Side-chain swaps in a nanobody against a response regulator receiver protein

The starting design was a 123-residue nanobody, modelled with all three of its binding loops (CDR1, CDR2 and CDR3) against a response regulator receiver protein from Geovibrionaceae. All structures and binding effects described here were computed, not measured. Residues are numbered sequentially along each chain, not by an antibody scheme.

Target sequence: MAYRILLAEDNEMEQSALKDIFTSEGYQVDSVSNGLFALDKVKDNEYHLIVTDLVMPVSDGIQFLYSLSSLDREIPVIVLTGYDNIENMLSAYQMGAIDVLYKPYDVDKLLDLCRKILENRI

Starting nanobody: QVQLVESGGGLVQPGGSLRLSCAASGFTLDDYIMTWVRQAPGKGPEWIATILISGIKFYDDSTKGRFTISRDNAKNTLYLQMTSLKPEDTALYYCAKHPLGFFPIDPLAFPYRGPGTQVTVSS

Co-folded model of the target and the binder:
Amino acid sequence: MAYRILLAEDNEMEQSALKDIFTSEGYQVDSVSNGLFALDKVKDNEYHLIVTDLVMPVSDGIQFLYSLSSLDREIPVIVLTGYDNIENMLSAYQMGAIDVLYKPYDVDKLLDLCRKILENRI
Amino acid sequence: QVQLVESGGGLVQPGGSLRLSCAASGFTLDDYIMTWVRQAPGKGPEWIATILISGIKFYDDSTKGRFTISRDNAKNTLYLQMTSLKPEDTALYYCAKHPLGFFPIDPLAFPYRGPGTQVTVSS
């Protein structure tokens, strides 16, 4: 049984690249472009990990984290954010993100982080 | 069995330095979010610093710039380097392993912690 990842990323090229990377590692991946679609997916599906960008054009990432807490679901979240968003990184941690990576991130480090979280949760 | 054992505390003069250690056994330290907390007599616990699995570090404002959290994965040990110590830093210091992730994360809500090491800053 493969781990299932929800990817919330509004940049189409980055979304497609990450989806390909996770799929090649053996994960089942659903992708959405904003937090509202991410919430709909979580309500209808079971995911083992969420990877999301806090700073999307609609600015739904922090709202998504807040809304996710109200769903009584225990799903770890990795947040990807830019260097100029240090205050957003602290907010993401305080809102329950399990970890944060700066963009541009090392893909191997992202994959290692995913493995550590998934192995310790399941 | 998960264990955390702090050491390195002691009596030190104002302006001095100490390095606290937190030896972990029963788990791989860099697979978890780790936190230092202190508690002075008659006060509630205070969050000091957190290191994420990724290695990103957060500090309380009162100790920022004076205290540094770090880890040595080869020794499975967490550190708190303290400099410019003040009498108000006198407290029992302990490390904690955070549970993996629900939010809001309360840095003071931690089921696994060590017994602590005493730091006393006095002339």

In CDR1, Asp30 and Asp31 formed salt bridges with the target's helical Lys116. CDR2 lay along a target strand, where Ile53 and Ser54 hydrogen-bonded to target Asp99. The binder's Ile33, Thr50, Leu52, Phe58 and Ile105 gathered around Tyr93 on another target helix. In CDR3, Leu100, Phe102 and Phe103 reached the target's loop residues Ile98, Glu74 and Gly96, respectively. Each mutant was made from, and compared with, the running best, which at first was this design.

The first swap, Ser54Val in CDR2, was predicted to be harmful. Serine had hydrogen-bonded to the target's Asp99 and the backbone of its Val100, whereas the mutant could not be placed reliably on the target. Valine is branched and has no hydroxyl, so it probably suited this polar site poorly.

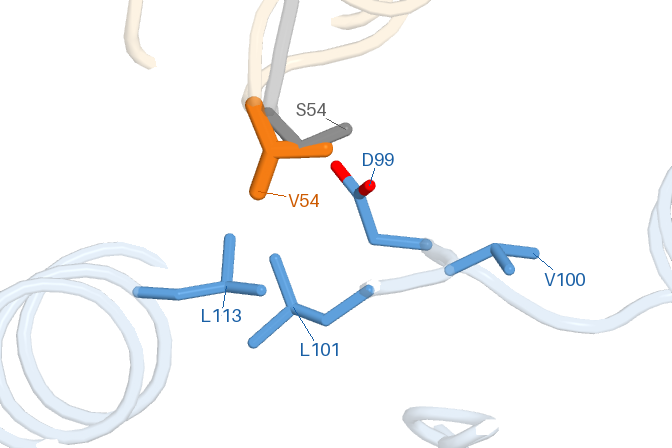
Ser54Val, laid onto the earlier pose, with the old side chain in gray, the new one in orange and target Asp99, Val100, Leu101 and Leu113 in blue. Each close-up shows one of several predicted models, with close polar atoms joined by dashes; the text counts only contacts that most of the models share.

Ser54Arg also lowered predicted affinity, and again no dependable binding arrangement emerged. Arginine can donate hydrogen bonds and might have paired with target Asp99, but it is far longer than serine. Together with the valine result, this suggested that the position needed a side chain both small and polar.

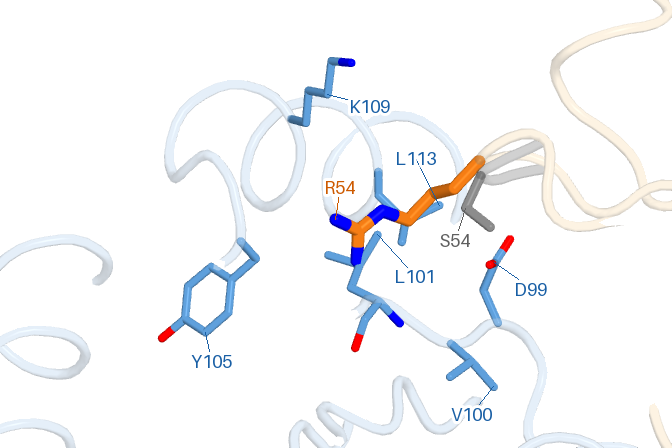
Ser54Arg, laid onto the earlier pose near target Asp99, Val100, Lys109 and Leu113.

With Ser54Lys, Ile56Leu and Phe58Tyr combined in CDR2, the modelled interface deteriorated. Ile56 had rested against target Met89, Val100 and Tyr102, and Phe58 against target Met89, Leu90 and Tyr93. The mutant's placement was too uncertain to reveal new contacts. Losing the serine may have been enough, although the effects of the three swaps could not be separated.

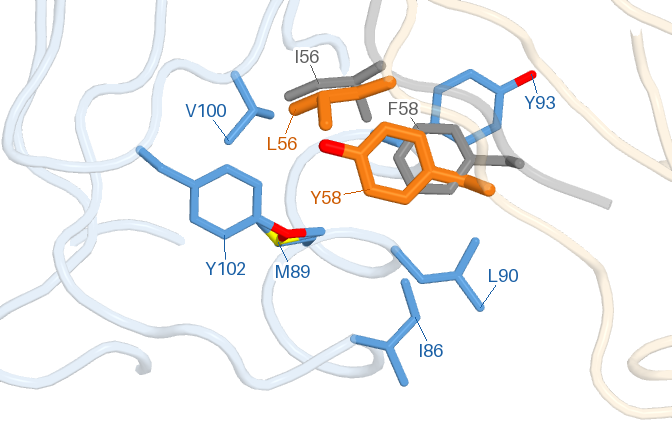
Phe58Tyr and Ile56Leu with target Met89, Leu90, Tyr93, Val100 and Tyr102.

Phe102Tyr in CDR3 was predicted to be neutral and was not kept. Phenylalanine had leaned on the target's Glu74, which tyrosine only grazed. Adding a hydroxyl to the ring brought no new hydrogen bond to the target.

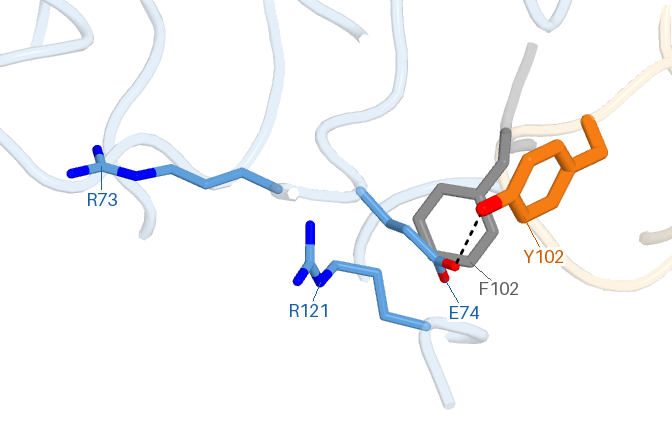
Phe102Tyr beside target Arg73, Glu74 and Arg121.

The CDR2 swap Ile53Lys was predicted to be deleterious. Isoleucine had lain against target Leu113 while its backbone bonded to target Asp99, but the lysine mutant found no convincing fit. A charged, flexible side chain was probably a poor partner for the leucine, and may have unsettled the backbone bond as well.

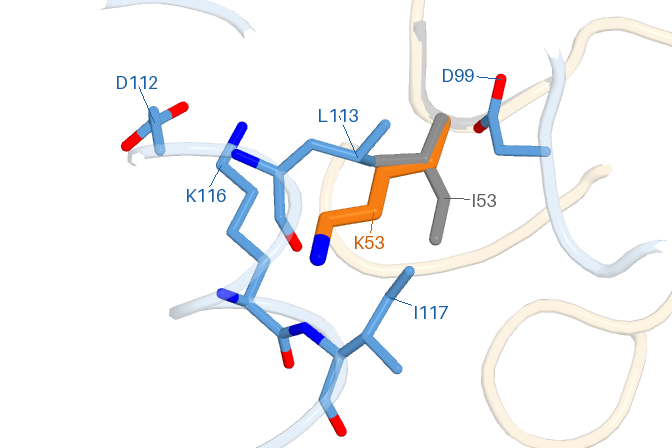
Ile53Lys, laid onto the earlier pose among target Asp99, Leu113, Lys116 and Ile117.

Phe102Asn in CDR3 raised predicted affinity, and this mutant became the running best. Asparagine only brushed target Glu74, where phenylalanine had made fuller contact, so the contacts did not explain the gain. Possibly a small polar residue suited this charged neighbourhood better than either aromatic ring.

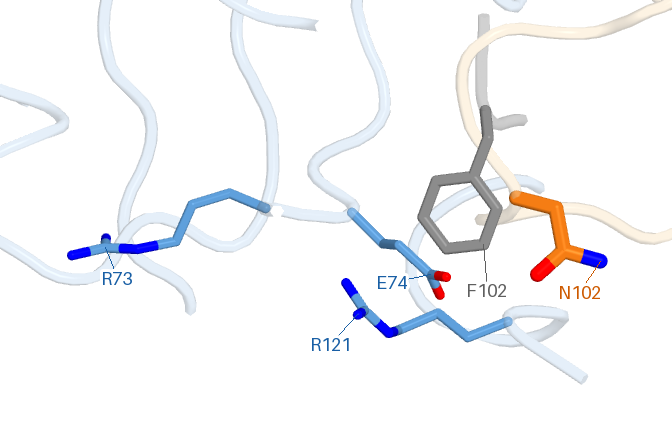
Phe102Asn beside target Arg73, Glu74 and Arg121.

Further along CDR3, Pro104Gly was predicted to be harmless but was not carried forward. Proline had made glancing contact with target Met95 and Gly96, and glycine stayed just as loosely near target Tyr93, Gln94 and Gly96. The loop did not appear to depend on proline's rigidity.

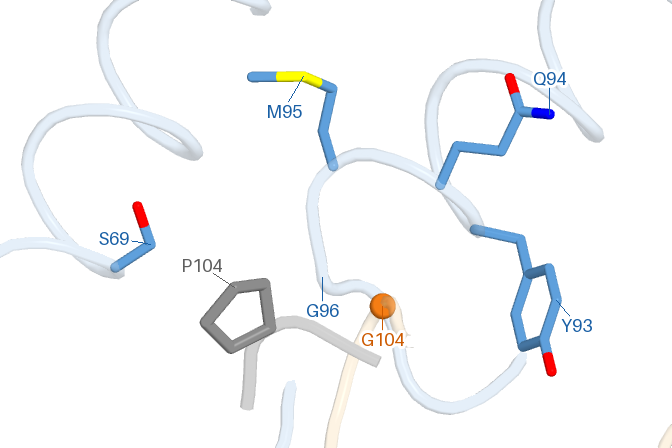
Pro104Gly with target Ser69, Tyr93, Gln94, Met95 and Gly96.

Tyr32Asp in CDR1 left predicted affinity about the same, and tyrosine stayed. In the running best, its ring only skimmed target Asn120 and Ile122. Aspartate made no lasting contact, and the binder's Leu100 drew away from target Arg121, apparently at little cost.

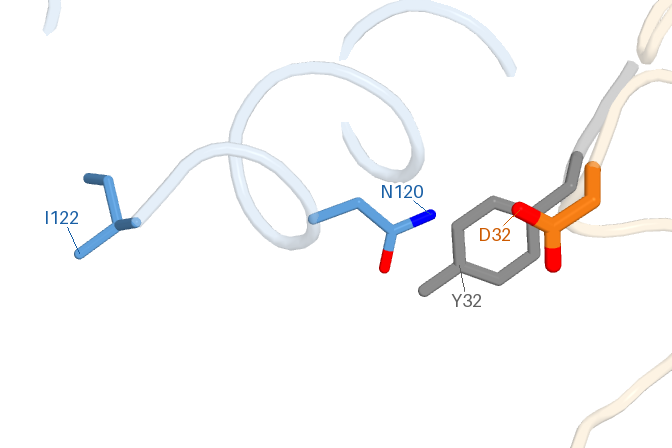
Tyr32Asp near target Asn120 and Ile122.

The CDR3 swap Ile105Leu was predicted to be neutral and was set aside. Isoleucine had met target Tyr93, Gly96 and Ile98, while leucine retained only a faint touch on Gly96. That so much contact could go without consequence suggested that isoleucine's hydrophobic packing contributed little here.

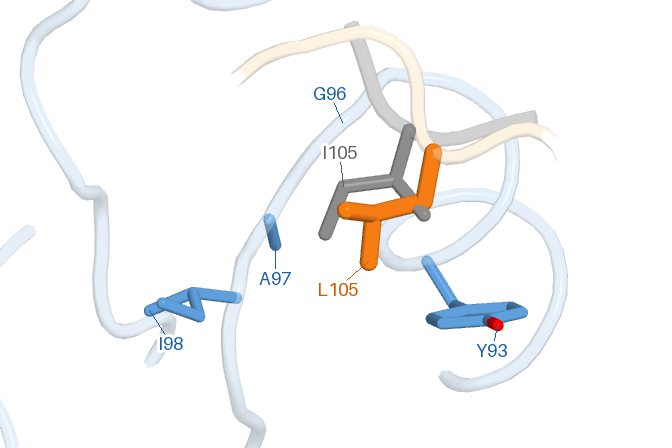
Ile105Leu with target Tyr93, Gly96, Ala97 and Ile98.

With Asp31Gly in CDR1, the modelled interface improved, and the swap joined Asn102 in the running best. Aspartate had lain against target Lys116, formed a salt bridge with it and hydrogen-bonded to target Asn120. Glycine simply bonded to Asn120 through its backbone. A salt bridge does not always repay the cost of stripping water from its charges, and a further acid beside the binder's Asp30 may have been a burden.

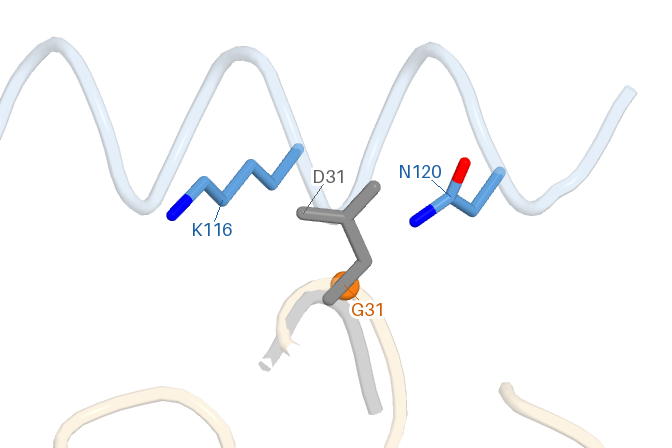
Asp31Gly with target Lys116 and Asn120.

The reversion Asn102Phe was predicted to be harmful, so asparagine remained. Its slight contact with target Glu74 gave way to equally slight contacts between the ring and target Gly96 and Ala97. Elsewhere, binder Ile53 gained contact with target Ile98, and binder Leu100 lost contact with target Asn120. The preference for asparagine thus held in a second background, though its cause was still unclear.

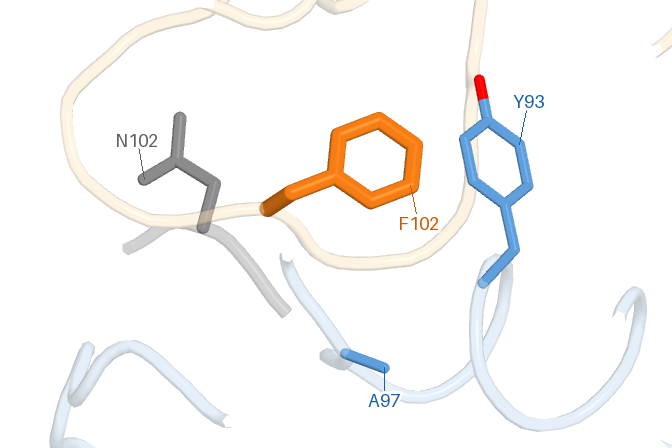
Asn102Phe near target Tyr93 and Ala97, with the old binder laid onto the new pose.

A mutant carrying Ile53Lys in CDR2 with His98Trp and Gly101Tyr in CDR3 had lower predicted affinity, and it sat differently on the target. Lys53 gave up isoleucine's contacts with target Asp99, Leu113 and Lys116 and merely grazed target Asp20. His98 and Gly101 had touched the target only lightly; now Trp98 had no stable partner and Tyr101 rested on target Asp106. Ile53Lys had been unfavorable alone, but the bulky new rings may also have helped displace the binder.

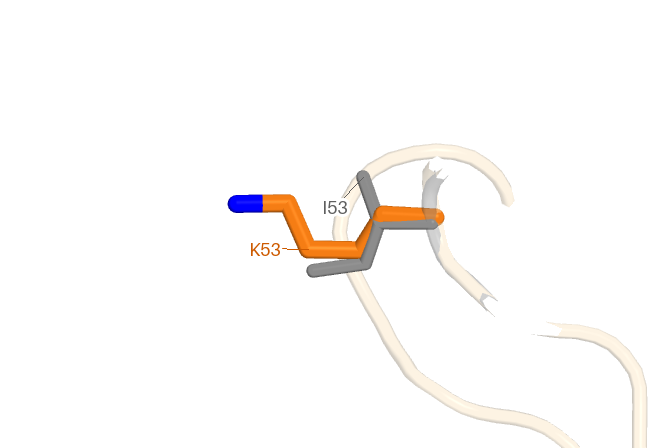
Ile53Lys, with the old binder laid onto the new pose and no target residue close enough to be drawn.

A mutant carrying Gly31His in CDR1 with His98Glu and Ile105Arg in CDR3 had far higher predicted affinity and became the running best. Like glycine, His31 hydrogen-bonded to target Asn120, but it also lay against target Lys116 and bonded to its backbone. Glu98 pressed against and hydrogen-bonded to target Tyr93, which histidine had scarcely reached. Arg105 kept isoleucine's contact with that tyrosine, added packing and a backbone-to-backbone hydrogen bond with target Gln94, and bonded to the backbone of target Gly96.

Nearby, binder Ile33 gained contact with target Tyr93, while binder Phe103 parted from target Gly96. A carboxylate is a good acceptor for a tyrosine hydroxyl, and arginine is a good donor to exposed backbone carbonyls, so better polar pairing was a plausible explanation. This mutant alone could not divide the credit among its swaps.

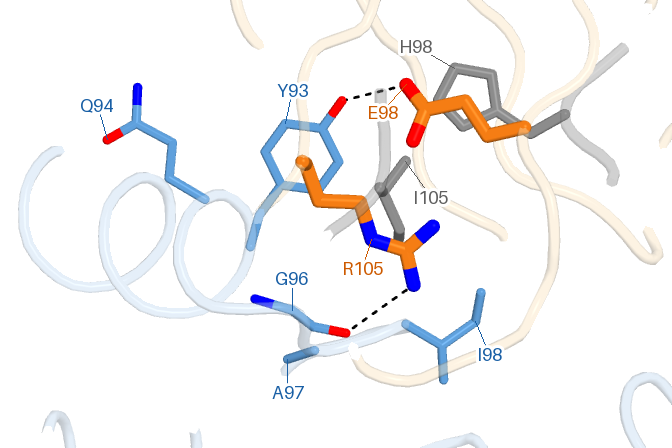
Ile105Arg and His98Glu with target Tyr93, Gln94, Gly96, Ala97 and Ile98.

Ile56Thr in CDR2 was predicted to be deleterious. Threonine gained a hydrogen bond to the backbone of target Val100 but lost isoleucine's packing against target Met89 and Val100. The binder's Ile53, Glu98 and Leu100 also lost their packing with target Ile117, Tyr93 and Ile98, respectively. Covering this hydrophobic patch seemed to be worth more than the new bond.

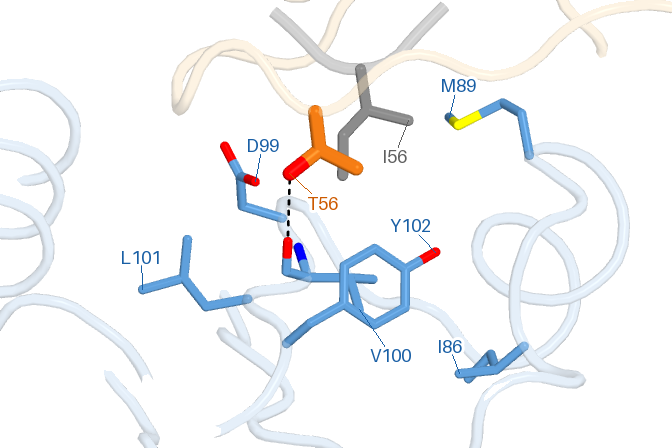
Ile56Thr with target Ile86, Met89, Val100 and Tyr102.

When Tyr32Pro in CDR1 was combined with Leu52Ser and Ile56Val in CDR2, the modelled interface deteriorated sharply. Position 32 remained marginal to the interface. Ser52 still met target Tyr93 but exchanged leucine's packing against target Asp99 for a hydrogen bond, and the shorter Val56 reached target Met89 but no longer Val100. The binder's Thr50 and Glu98 both lost their hold on target Tyr93, although its Phe103 gained contact there. Smaller CDR2 side chains may have loosened the central cluster, and proline may have distorted CDR1, but neither effect was isolated.

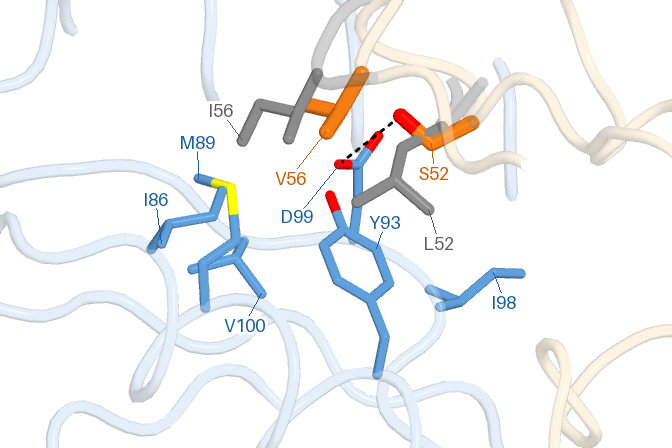
Leu52Ser and Ile56Val with target Met89, Tyr93, Asp99 and Val100.

Pro111Asp, near the end of CDR3, was predicted to be harmless and was not adopted. Neither residue made sustained contact with the target, which probably explained why the added charge mattered so little.

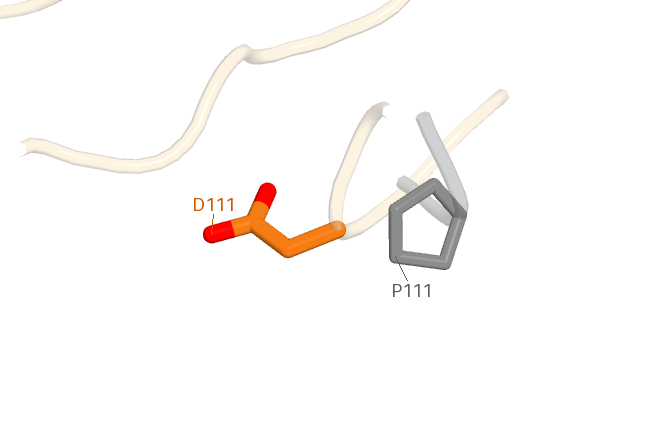
Pro111Asp, with no target residue close enough to be drawn.

Glu98Leu in CDR3 made predicted affinity far lower. Glutamate had both packed against target Tyr93 and hydrogen-bonded to it, whereas leucine hardly reached it. Leucine has comparable bulk but cannot accept a hydrogen bond with its side chain, so this single swap pointed to the polar pairing as a major support of the interface.

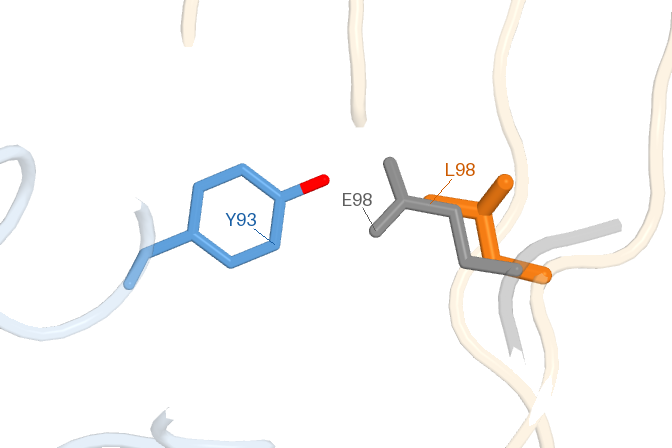
Glu98Leu beside target Tyr93.

His31Asp, which restored the starting residue in CDR1, was predicted to be harmful. Aspartate stayed against target Lys116 and recovered the salt bridge, but histidine's hydrogen bonds to that residue's backbone and to target Asn120 disappeared. Binder Arg105 also lost its backbone bond to target Gln94, while binder Phe103 gained contacts with target Ser69 and Gly96. Aspartate had now fared worse than both glycine and histidine, suggesting that an acid was unwelcome here despite the nearby lysine.

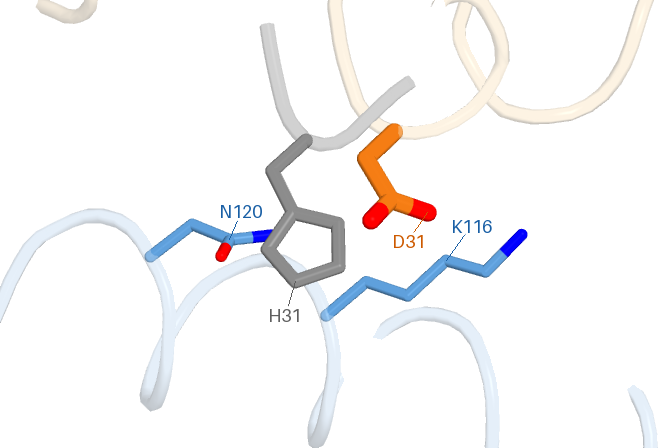
His31Asp with target Lys116 and Asn120.

The best design overall differed from the start by Asp31His, His98Glu, Phe102Asn and Ile105Arg. Its predicted affinity was far higher than that of the starting nanobody, and its interface was modelled with confidence. In this final model, Asn102 lay against target Leu68 and Val77 and made a backbone-to-backbone hydrogen bond with target Ile75, contacts that had not appeared when it was first introduced.

Final nanobody: QVQLVESGGGLVQPGGSLRLSCAASGFTLDHYIMTWVRQAPGKGPEWIATILISGIKFYDDSTKGRFTISRDNAKNTLYLQMTSLKPEDTALYYCAKEPLGNFPRDPLAFPYRGPGTQVTVSS

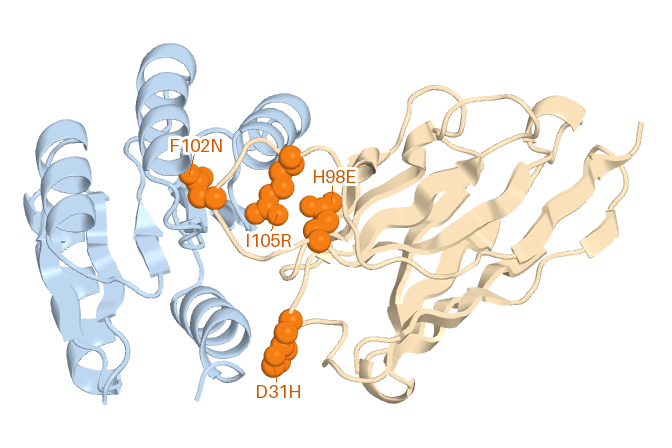
The whole final complex, with the target in pale blue, the binder in pale orange and the side chains that differ from the start as orange spheres.

Against this target, the predictions favored a binder that surrounded target Tyr93 with Ile33, Thr50, Leu52 and Phe58 and offered it a hydrogen-bond acceptor, Glu98. Along the target strand at Asp99 and Val100, they favored a small polar serine at binder position 54, between hydrophobic isoleucines at 53 and 56. Asparagine was preferred to an aromatic ring at binder position 102. Facing target Lys116 and Asn120, the binder kept the Asp30 salt bridge but did better with histidine or glycine than with aspartate at 31. Binder Arg105 supplied bonds to the target backbone, although its contribution was never tested alone.

The predictions argued against valine or long basic side chains at binder position 54, lysine at 53, threonine at 56, leucine at 98 and an acid at 31. The single swaps tried at 32, 104 and 111 made little difference. An added salt bridge or hydrogen bond was no guarantee of higher predicted affinity, and polar contacts appeared to help most when the hydrophobic packing around them stayed largely intact.